# Side-chain requirements of an antibody Fv directed at an excisionase family protein

The target is an excisionase family DNA-binding protein from Novosphingobium, or possibly one domain of it: MTYKGPDKIEPAYGDVRTTCARYGWGKTLTYELLRDQKIRAVKCGRKTLIEFASVEEYLTTLPTFGRGQAGS

The starting design is an antibody Fv: VH: EVQLQQSGPELVQPGASVKISCKTSGYNFTSYMMHWVKQSHGKSLEWIGGILPFIGLASYKQSFKDKATLTVDKSSSTAYMELNSLTSEDSAVYYCATYGPKYWGQGTLVTVSA VL: DILLTQSPAILSVSPGERVSFSCRASQSIDDDLHWFQQRINGSPRLLIEYASELESGIPSRFSGSGSGTDFTLTINSVESEDIADYYCQQDEDLPYTFGSGTKLEIK

HC and LC mark the antibody's heavy and light chains, each numbered sequentially, and residues without either label belong to the target. All structures and outcomes described here are model predictions, and none has been measured.

The site centres on a short loop, Gly24 to Gly26, and the helices around it. In the starting design, HC residues cover Arg22, Tyr23, Gly24, Glu56 and Leu59, while a largely acidic LC surface meets Arg17, Lys27 and Thr28. Each trial modifies the incumbent, the best design so far, and is compared with it.

## The central loop and the Tyr23 patch

Trial 1 changes LC tyrosine 96 to phenylalanine in CDR-L3, and predicted binding is essentially unchanged. The tyrosine only grazes Cys20, Gly24 and Trp25, whereas the phenylalanine rests against Gly24. The pose shifts, and HC Leu52 loses contact with Leu59, so the gain and loss may cancel. The starting design remains the incumbent.

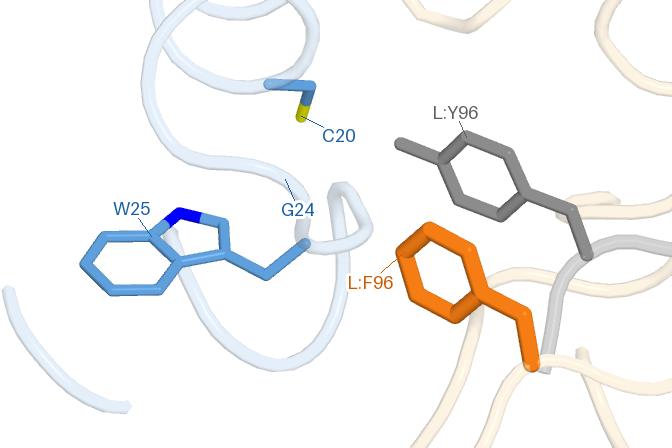
LC tyrosine 96 to phenylalanine near Cys20, Gly24 and Trp25, with the old side chain gray, the new one orange and target residues blue. The close-ups each come from a single predicted structure, whose polar contacts are dashed; the text goes by what most predictions agree on, which may be fewer bonds.

Trial 2, HC methionine 33 to leucine in CDR-H1, is predicted to destabilize the complex. The methionine lies against Tyr23 and Gly24, and its backbone forms a hydrogen bond with that of Arg22. The variant cannot be placed reliably on the target. Leucine could make the same backbone bond, so its shorter, branched side chain is the likelier difficulty. Methionine stays.

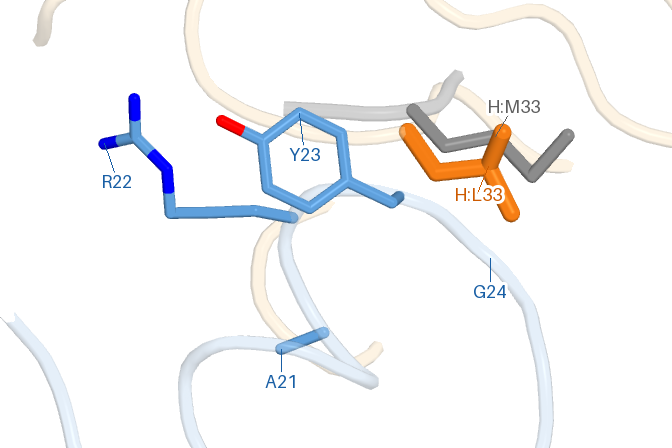
HC methionine 33 to leucine, laid onto the earlier pose beside Ala21, Arg22, Tyr23 and Gly24.

In trial 3, HC phenylalanine 54 to tyrosine in CDR-H2 underperforms in silico and is dropped. The original ring leans on Glu56, and the variant's pose is uncertain. A hydroxyl might seem suited to a nearby carboxylate, but it may lack room or be costly to remove from water.

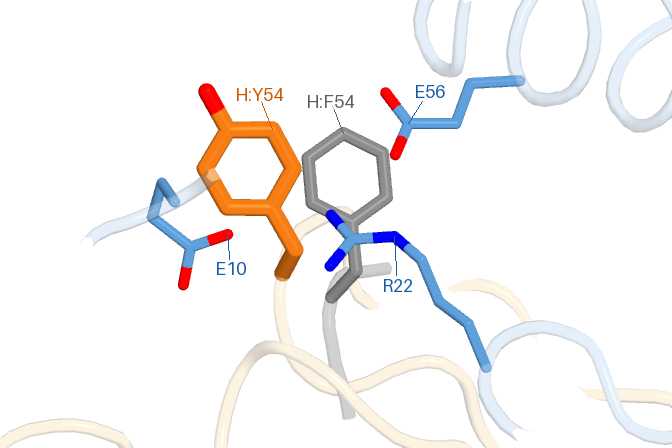
HC phenylalanine 54 to tyrosine, with Glu10, Arg22 and Glu56.

## The surroundings of Arg22 and Lys27

Trial 4 combines HC serine 31 to isoleucine in CDR-H1 with LC aspartate 93 to serine in CDR-L3, and the pair is inferior by the score. Both original residues are peripheral, HC Ser31 brushing Glu10 and Arg22 and LC Asp93 brushing Gly26. No dependable pose emerges, and the effects of added bulk and lost charge cannot be separated. Neither edit is kept.

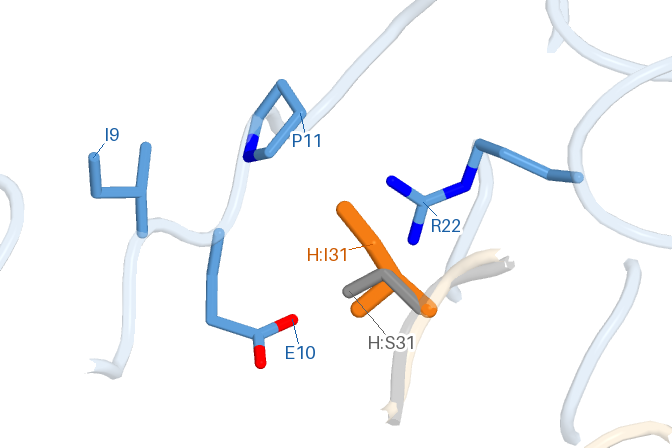
HC serine 31 to isoleucine, laid onto the earlier pose near Ile9, Glu10, Pro11 and Arg22.

Trial 5 changes LC aspartate 32 to glutamate in CDR-L1, and predicted binding is reduced. The aspartate sits against Lys27 and forms a salt bridge with it, while the variant has no well-defined position. Because the charge is preserved, the extra methylene probably carries the carboxylate beyond its best placement. Aspartate is retained.

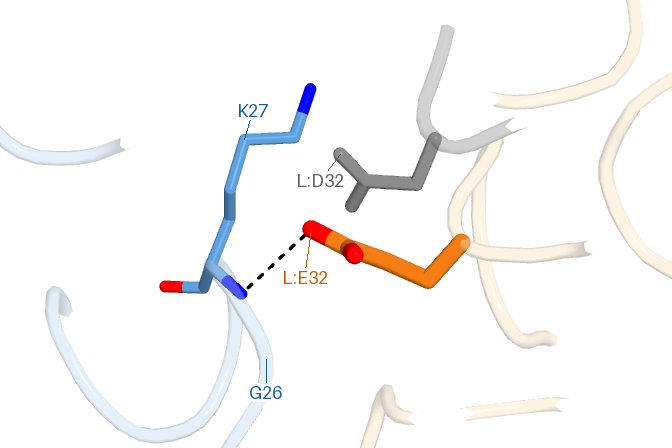
LC aspartate 32 to glutamate, beside Gly26 and Lys27.

Trial 6, HC leucine 52 to phenylalanine in CDR-H2, underperforms in silico and is set aside. The leucine makes hydrophobic contact with Tyr23 and Leu59. With the larger, rigid ring the modelled arrangement becomes unreliable, which suggests that shape matters here as well as hydrophobicity.

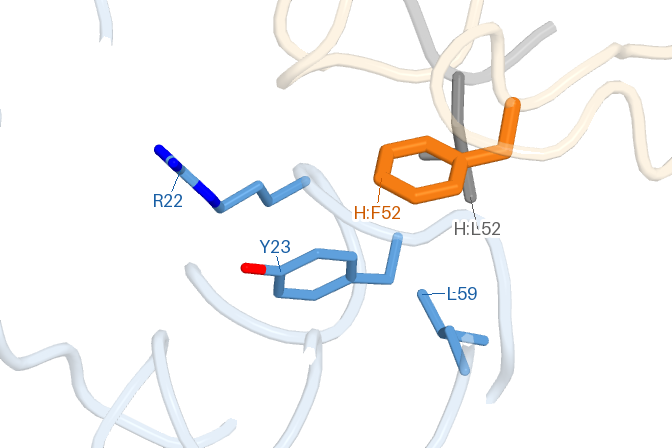
HC leucine 52 to phenylalanine, with Arg22, Tyr23 and Leu59.

In trial 7, HC serine 31 to glutamate is predicted to destabilize the complex and is rejected. The serine's light contacts with Glu10 and Arg22 give way to an uncertain pose. Glutamate could attract Arg22 but could also repel Glu10. Both replacements tried here are larger than serine, so limited space is another possibility.

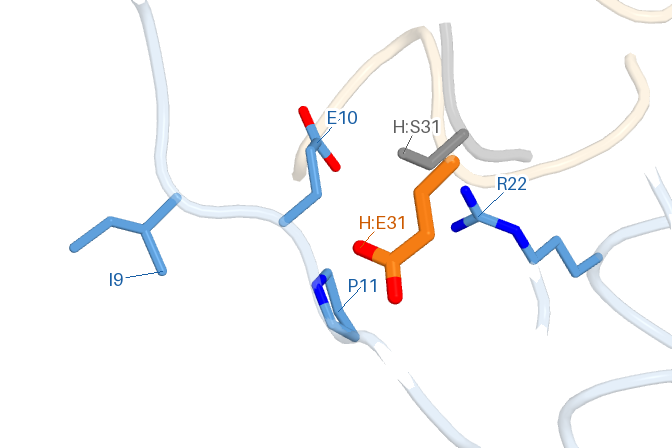
HC serine 31 to glutamate, near Ile9, Glu10, Pro11 and Arg22.

Trial 8, HC tyrosine 32 to glutamate in CDR-H1, is inferior by the score. The tyrosine lies against Arg22, and the variant finds no convincing placement. An aromatic ring offers arginine a broad contact surface, for which an opposite charge is apparently a poor substitute. The starting design is still the incumbent.

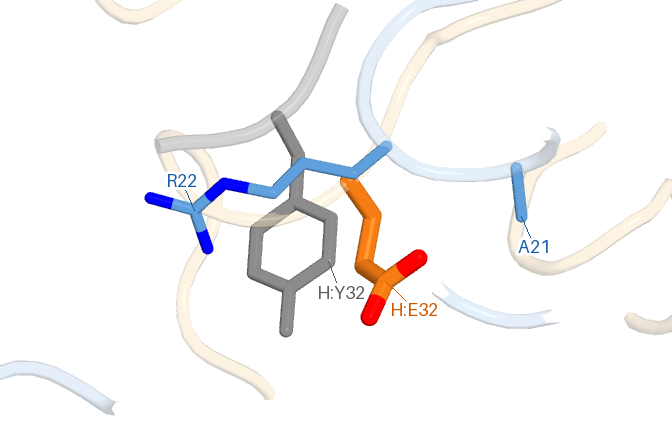
HC tyrosine 32 to glutamate, beside Ala21 and Arg22.

## CDR-H3 and CDR-H1 near Ala21

Trial 9 changes HC tyrosine 99 to phenylalanine in CDR-H3. The variant outperforms in silico and becomes the incumbent. Either ring makes only marginal contact with Ala21, but the pose shifts, bringing HC Tyr32 onto Ala21 and giving HC Lys65 a hydrogen bond to Arg67 that involves the backbone. The benefit therefore seems indirect, with removal of the hydroxyl perhaps allowing neighbouring residues to settle.

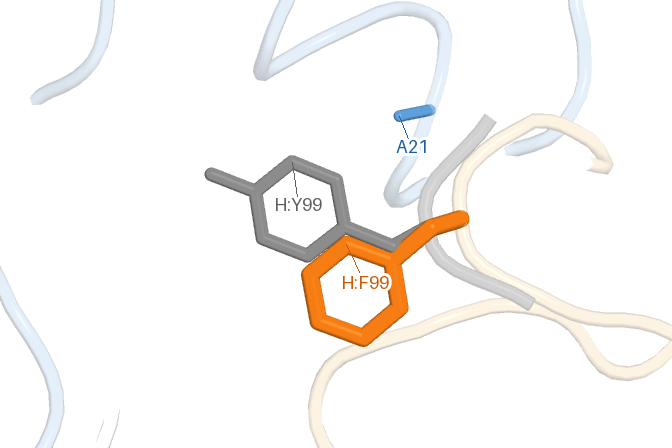
HC tyrosine 99 to phenylalanine, beside Ala21.

Trial 10 pairs HC tyrosine 27 to glutamine in CDR-H1 with the reversal of HC phenylalanine 99 to tyrosine, and predicted binding is reduced. HC Tyr27 has no persistent target contact and HC Phe99 only skims Ala21, yet the variant's pose is unresolved. The reversal undoes a predicted gain, so the glutamine's share of the loss is unknown. Both edits are discarded.

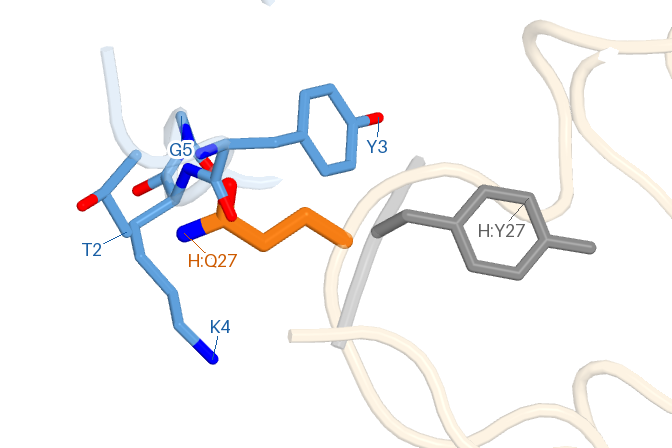
HC tyrosine 27 to glutamine, laid onto the earlier pose with Thr2, Tyr3, Lys4 and Gly5.

In trial 11, HC tyrosine 27 to threonine is predicted to destabilize the complex severely. The variant has no trustworthy pose, and target contacts do not explain the loss, since the tyrosine makes none consistently. An aromatic residue at this position often supports the fold of CDR-H1, a role that neither threonine nor glutamine would be expected to fill. Tyrosine stays.

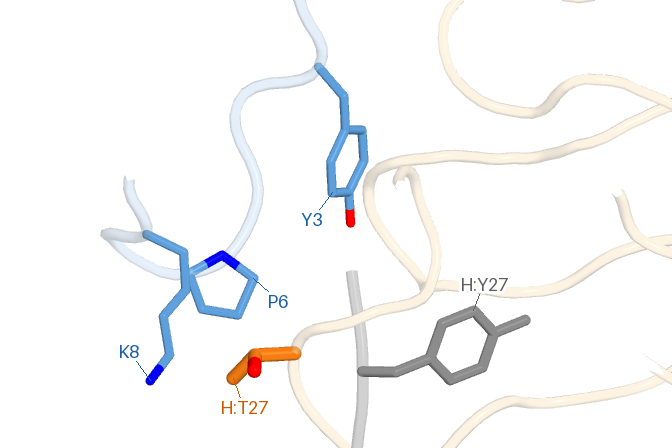
HC tyrosine 27 to threonine, with Tyr3, Pro6 and Lys8.

## The loop backbone and its flanking helices

Trial 12 changes LC leucine 94 to arginine in CDR-L3. Predicted binding is greatly improved, and the variant becomes the incumbent. Whereas leucine scarcely reaches Gly24, arginine forms hydrogen bonds to the backbone of Tyr23 and Gly24. Carbonyl groups are often exposed where a helix ends, and a long hydrogen-bond donor is well suited to them, which plausibly accounts for the gain. As the pose shifts, HC Asn28 comes to rest on Glu10, while HC Tyr60 leaves Gly66 and HC Lys65 loses its bond to Arg67.

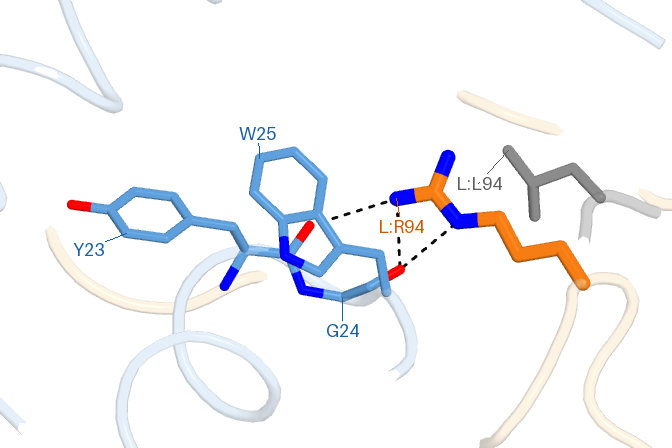
LC leucine 94 to arginine, with Tyr23, Gly24 and Trp25.

Trial 13 combines HC leucine 52 to phenylalanine with LC glutamate 49 to glutamine in the framework, and it underperforms in silico. The ring contacts Tyr23 and Leu59 as the leucine does, though in a shifted pose, and neither residue at LC position 49 engages the target steadily. Trial 6 makes the phenylalanine a likely cause, but the lost negative charge may also contribute. Neither edit is carried forward.

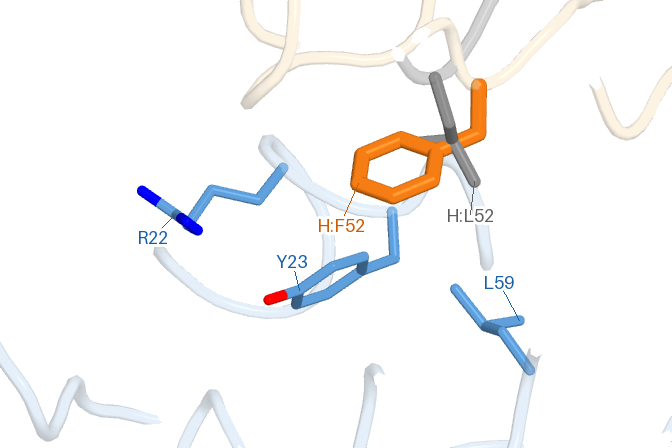
HC leucine 52 to phenylalanine, beside Arg22, Tyr23 and Leu59.

Trial 14 makes two edits, HC isoleucine 55 to serine in CDR-H2 and LC tyrosine 96 to histidine, and is roughly equivalent by the score. The serine gives up the isoleucine's contact with Leu59 and only brushes Glu56. In the incumbent, LC Tyr96 now rests on Gly24 and hydrogen-bonds to the backbone of Gly24 and Trp25, whereas histidine keeps only the Gly24 interactions.

The pose also moves. HC Thr30 gains a hydrogen bond to Glu10, HC Ser31 gains a backbone-mediated one to Arg22, and HC Met33 trades Gly24 for Phe65. Meanwhile HC Asn28 no longer lies against Glu10, nor HC Tyr32 against Arg22. These exchanges appear to balance, and the incumbent stands.

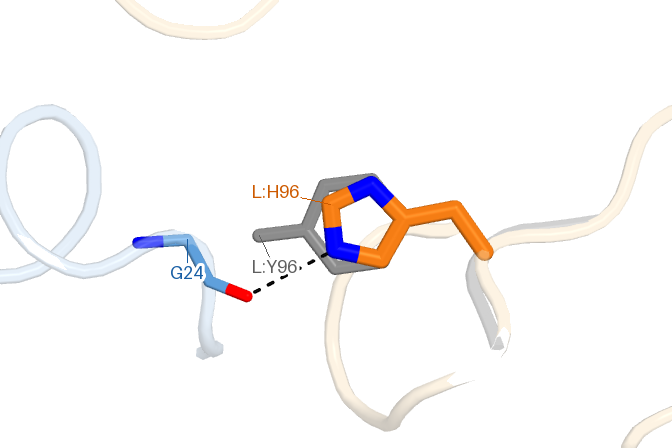
LC tyrosine 96 to histidine beside Gly24, with the old binder laid onto the new pose.

In trial 15, LC glutamate 53 to aspartate in CDR-L2, together with LC tyrosine 96 to phenylalanine, is predicted to stabilize the complex, and both edits enter the incumbent. The shorter acid preserves the salt bridge with Arg17. The phenylalanine still covers Gly24 but gives up the tyrosine's hydrogen bonds to the loop, which suggests that these are dispensable. Phenylalanine alone makes little difference in trial 1, but that design lacks HC Phe99 and LC Arg94, so the gain cannot be assigned to either edit.

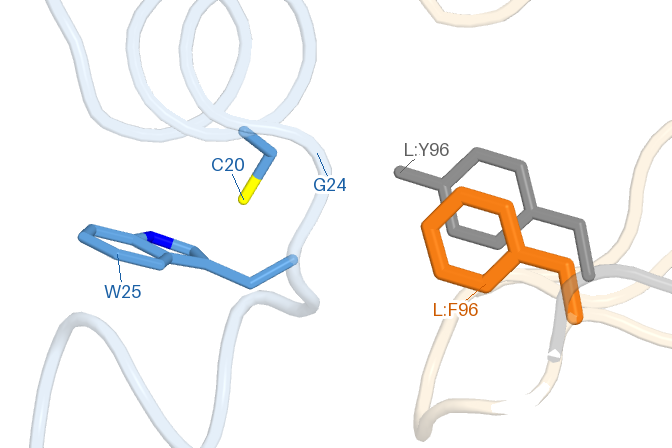
LC tyrosine 96 to phenylalanine, with Cys20, Gly24 and Trp25.

Trial 16, LC tyrosine 50 to leucine in CDR-L2, is inferior by the score and is not kept. The tyrosine spans Arg17 and Lys27, while leucine reaches only Arg17. In the shifted pose, Arg17 loses its salt bridges with LC Asp31 and LC Asp53, forming new ones with LC Glu49 and LC Asp91 and a hydrogen bond with LC His34. HC Tyr60 also leaves Gly68. The ring seems to organize both basic side chains in a way that the new polar contacts do not make up for.

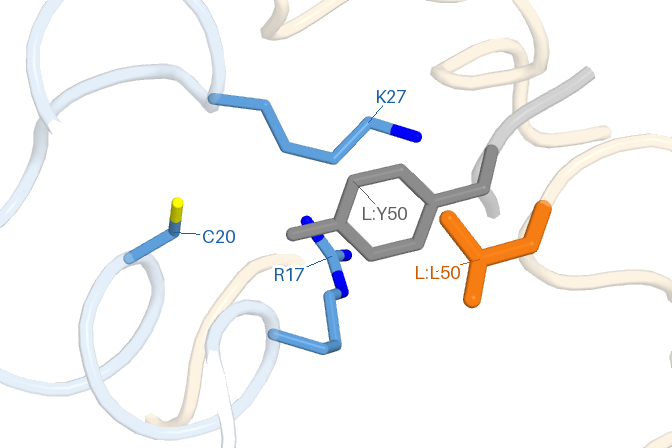
LC tyrosine 50 to leucine, with Arg17, Cys20 and Lys27.

## The interface as a whole

The best design comes from trial 15 and carries HC Phe99, LC Asp53, LC Arg94 and LC Phe96. It is far superior to the start by the score, and its interface is predicted with confidence.

Its sequence is: VH: EVQLQQSGPELVQPGASVKISCKTSGYNFTSYMMHWVKQSHGKSLEWIGGILPFIGLASYKQSFKDKATLTVDKSSSTAYMELNSLTSEDSAVYYCATFGPKYWGQGTLVTVSA VL: DILLTQSPAILSVSPGERVSFSCRASQSIDDDLHWFQQRINGSPRLLIEYASDLESGIPSRFSGSGSGTDFTLTINSVESEDIADYYCQQDEDRPFTFGSGTKLEIK

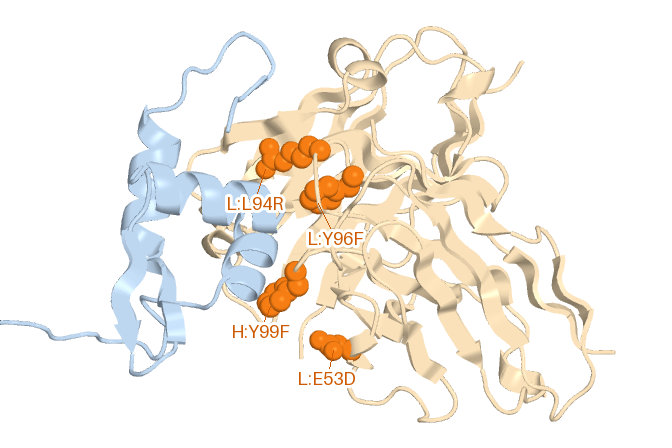
The final complex, with the target pale blue, the binder pale orange and side chains that differ from the start shown as orange spheres.

At the central loop, the predictions favor a long hydrogen-bond donor for the Tyr23 and Gly24 backbone, supplied by LC Arg94, with the ring of LC Phe96 over Gly24. Around Arg17 and Lys27 they favor aspartates at LC positions 30, 31, 32 and 53, accompanied by aromatic LC Tyr50. Backbone pairing of LC Asp91 with Gly26 and a hydrogen bond from LC Glu92 to Thr28 complete this side.

Around Ala21, Arg22, Tyr23 and Leu59, the modelled preference is for closely fitted aromatic and nonpolar side chains: HC Tyr32, Met33, Leu52 and Phe54, with HC Phe99 helping indirectly. The predictions argue against glutamate at HC position 31 or 32, leucine at HC position 33, a ring at HC position 52, a hydroxyl on the ring at HC position 54 or 99, and a longer acid at LC position 32. They also favor keeping the rings of LC Tyr50 and HC Tyr27, although the latter makes no steady contact with the target.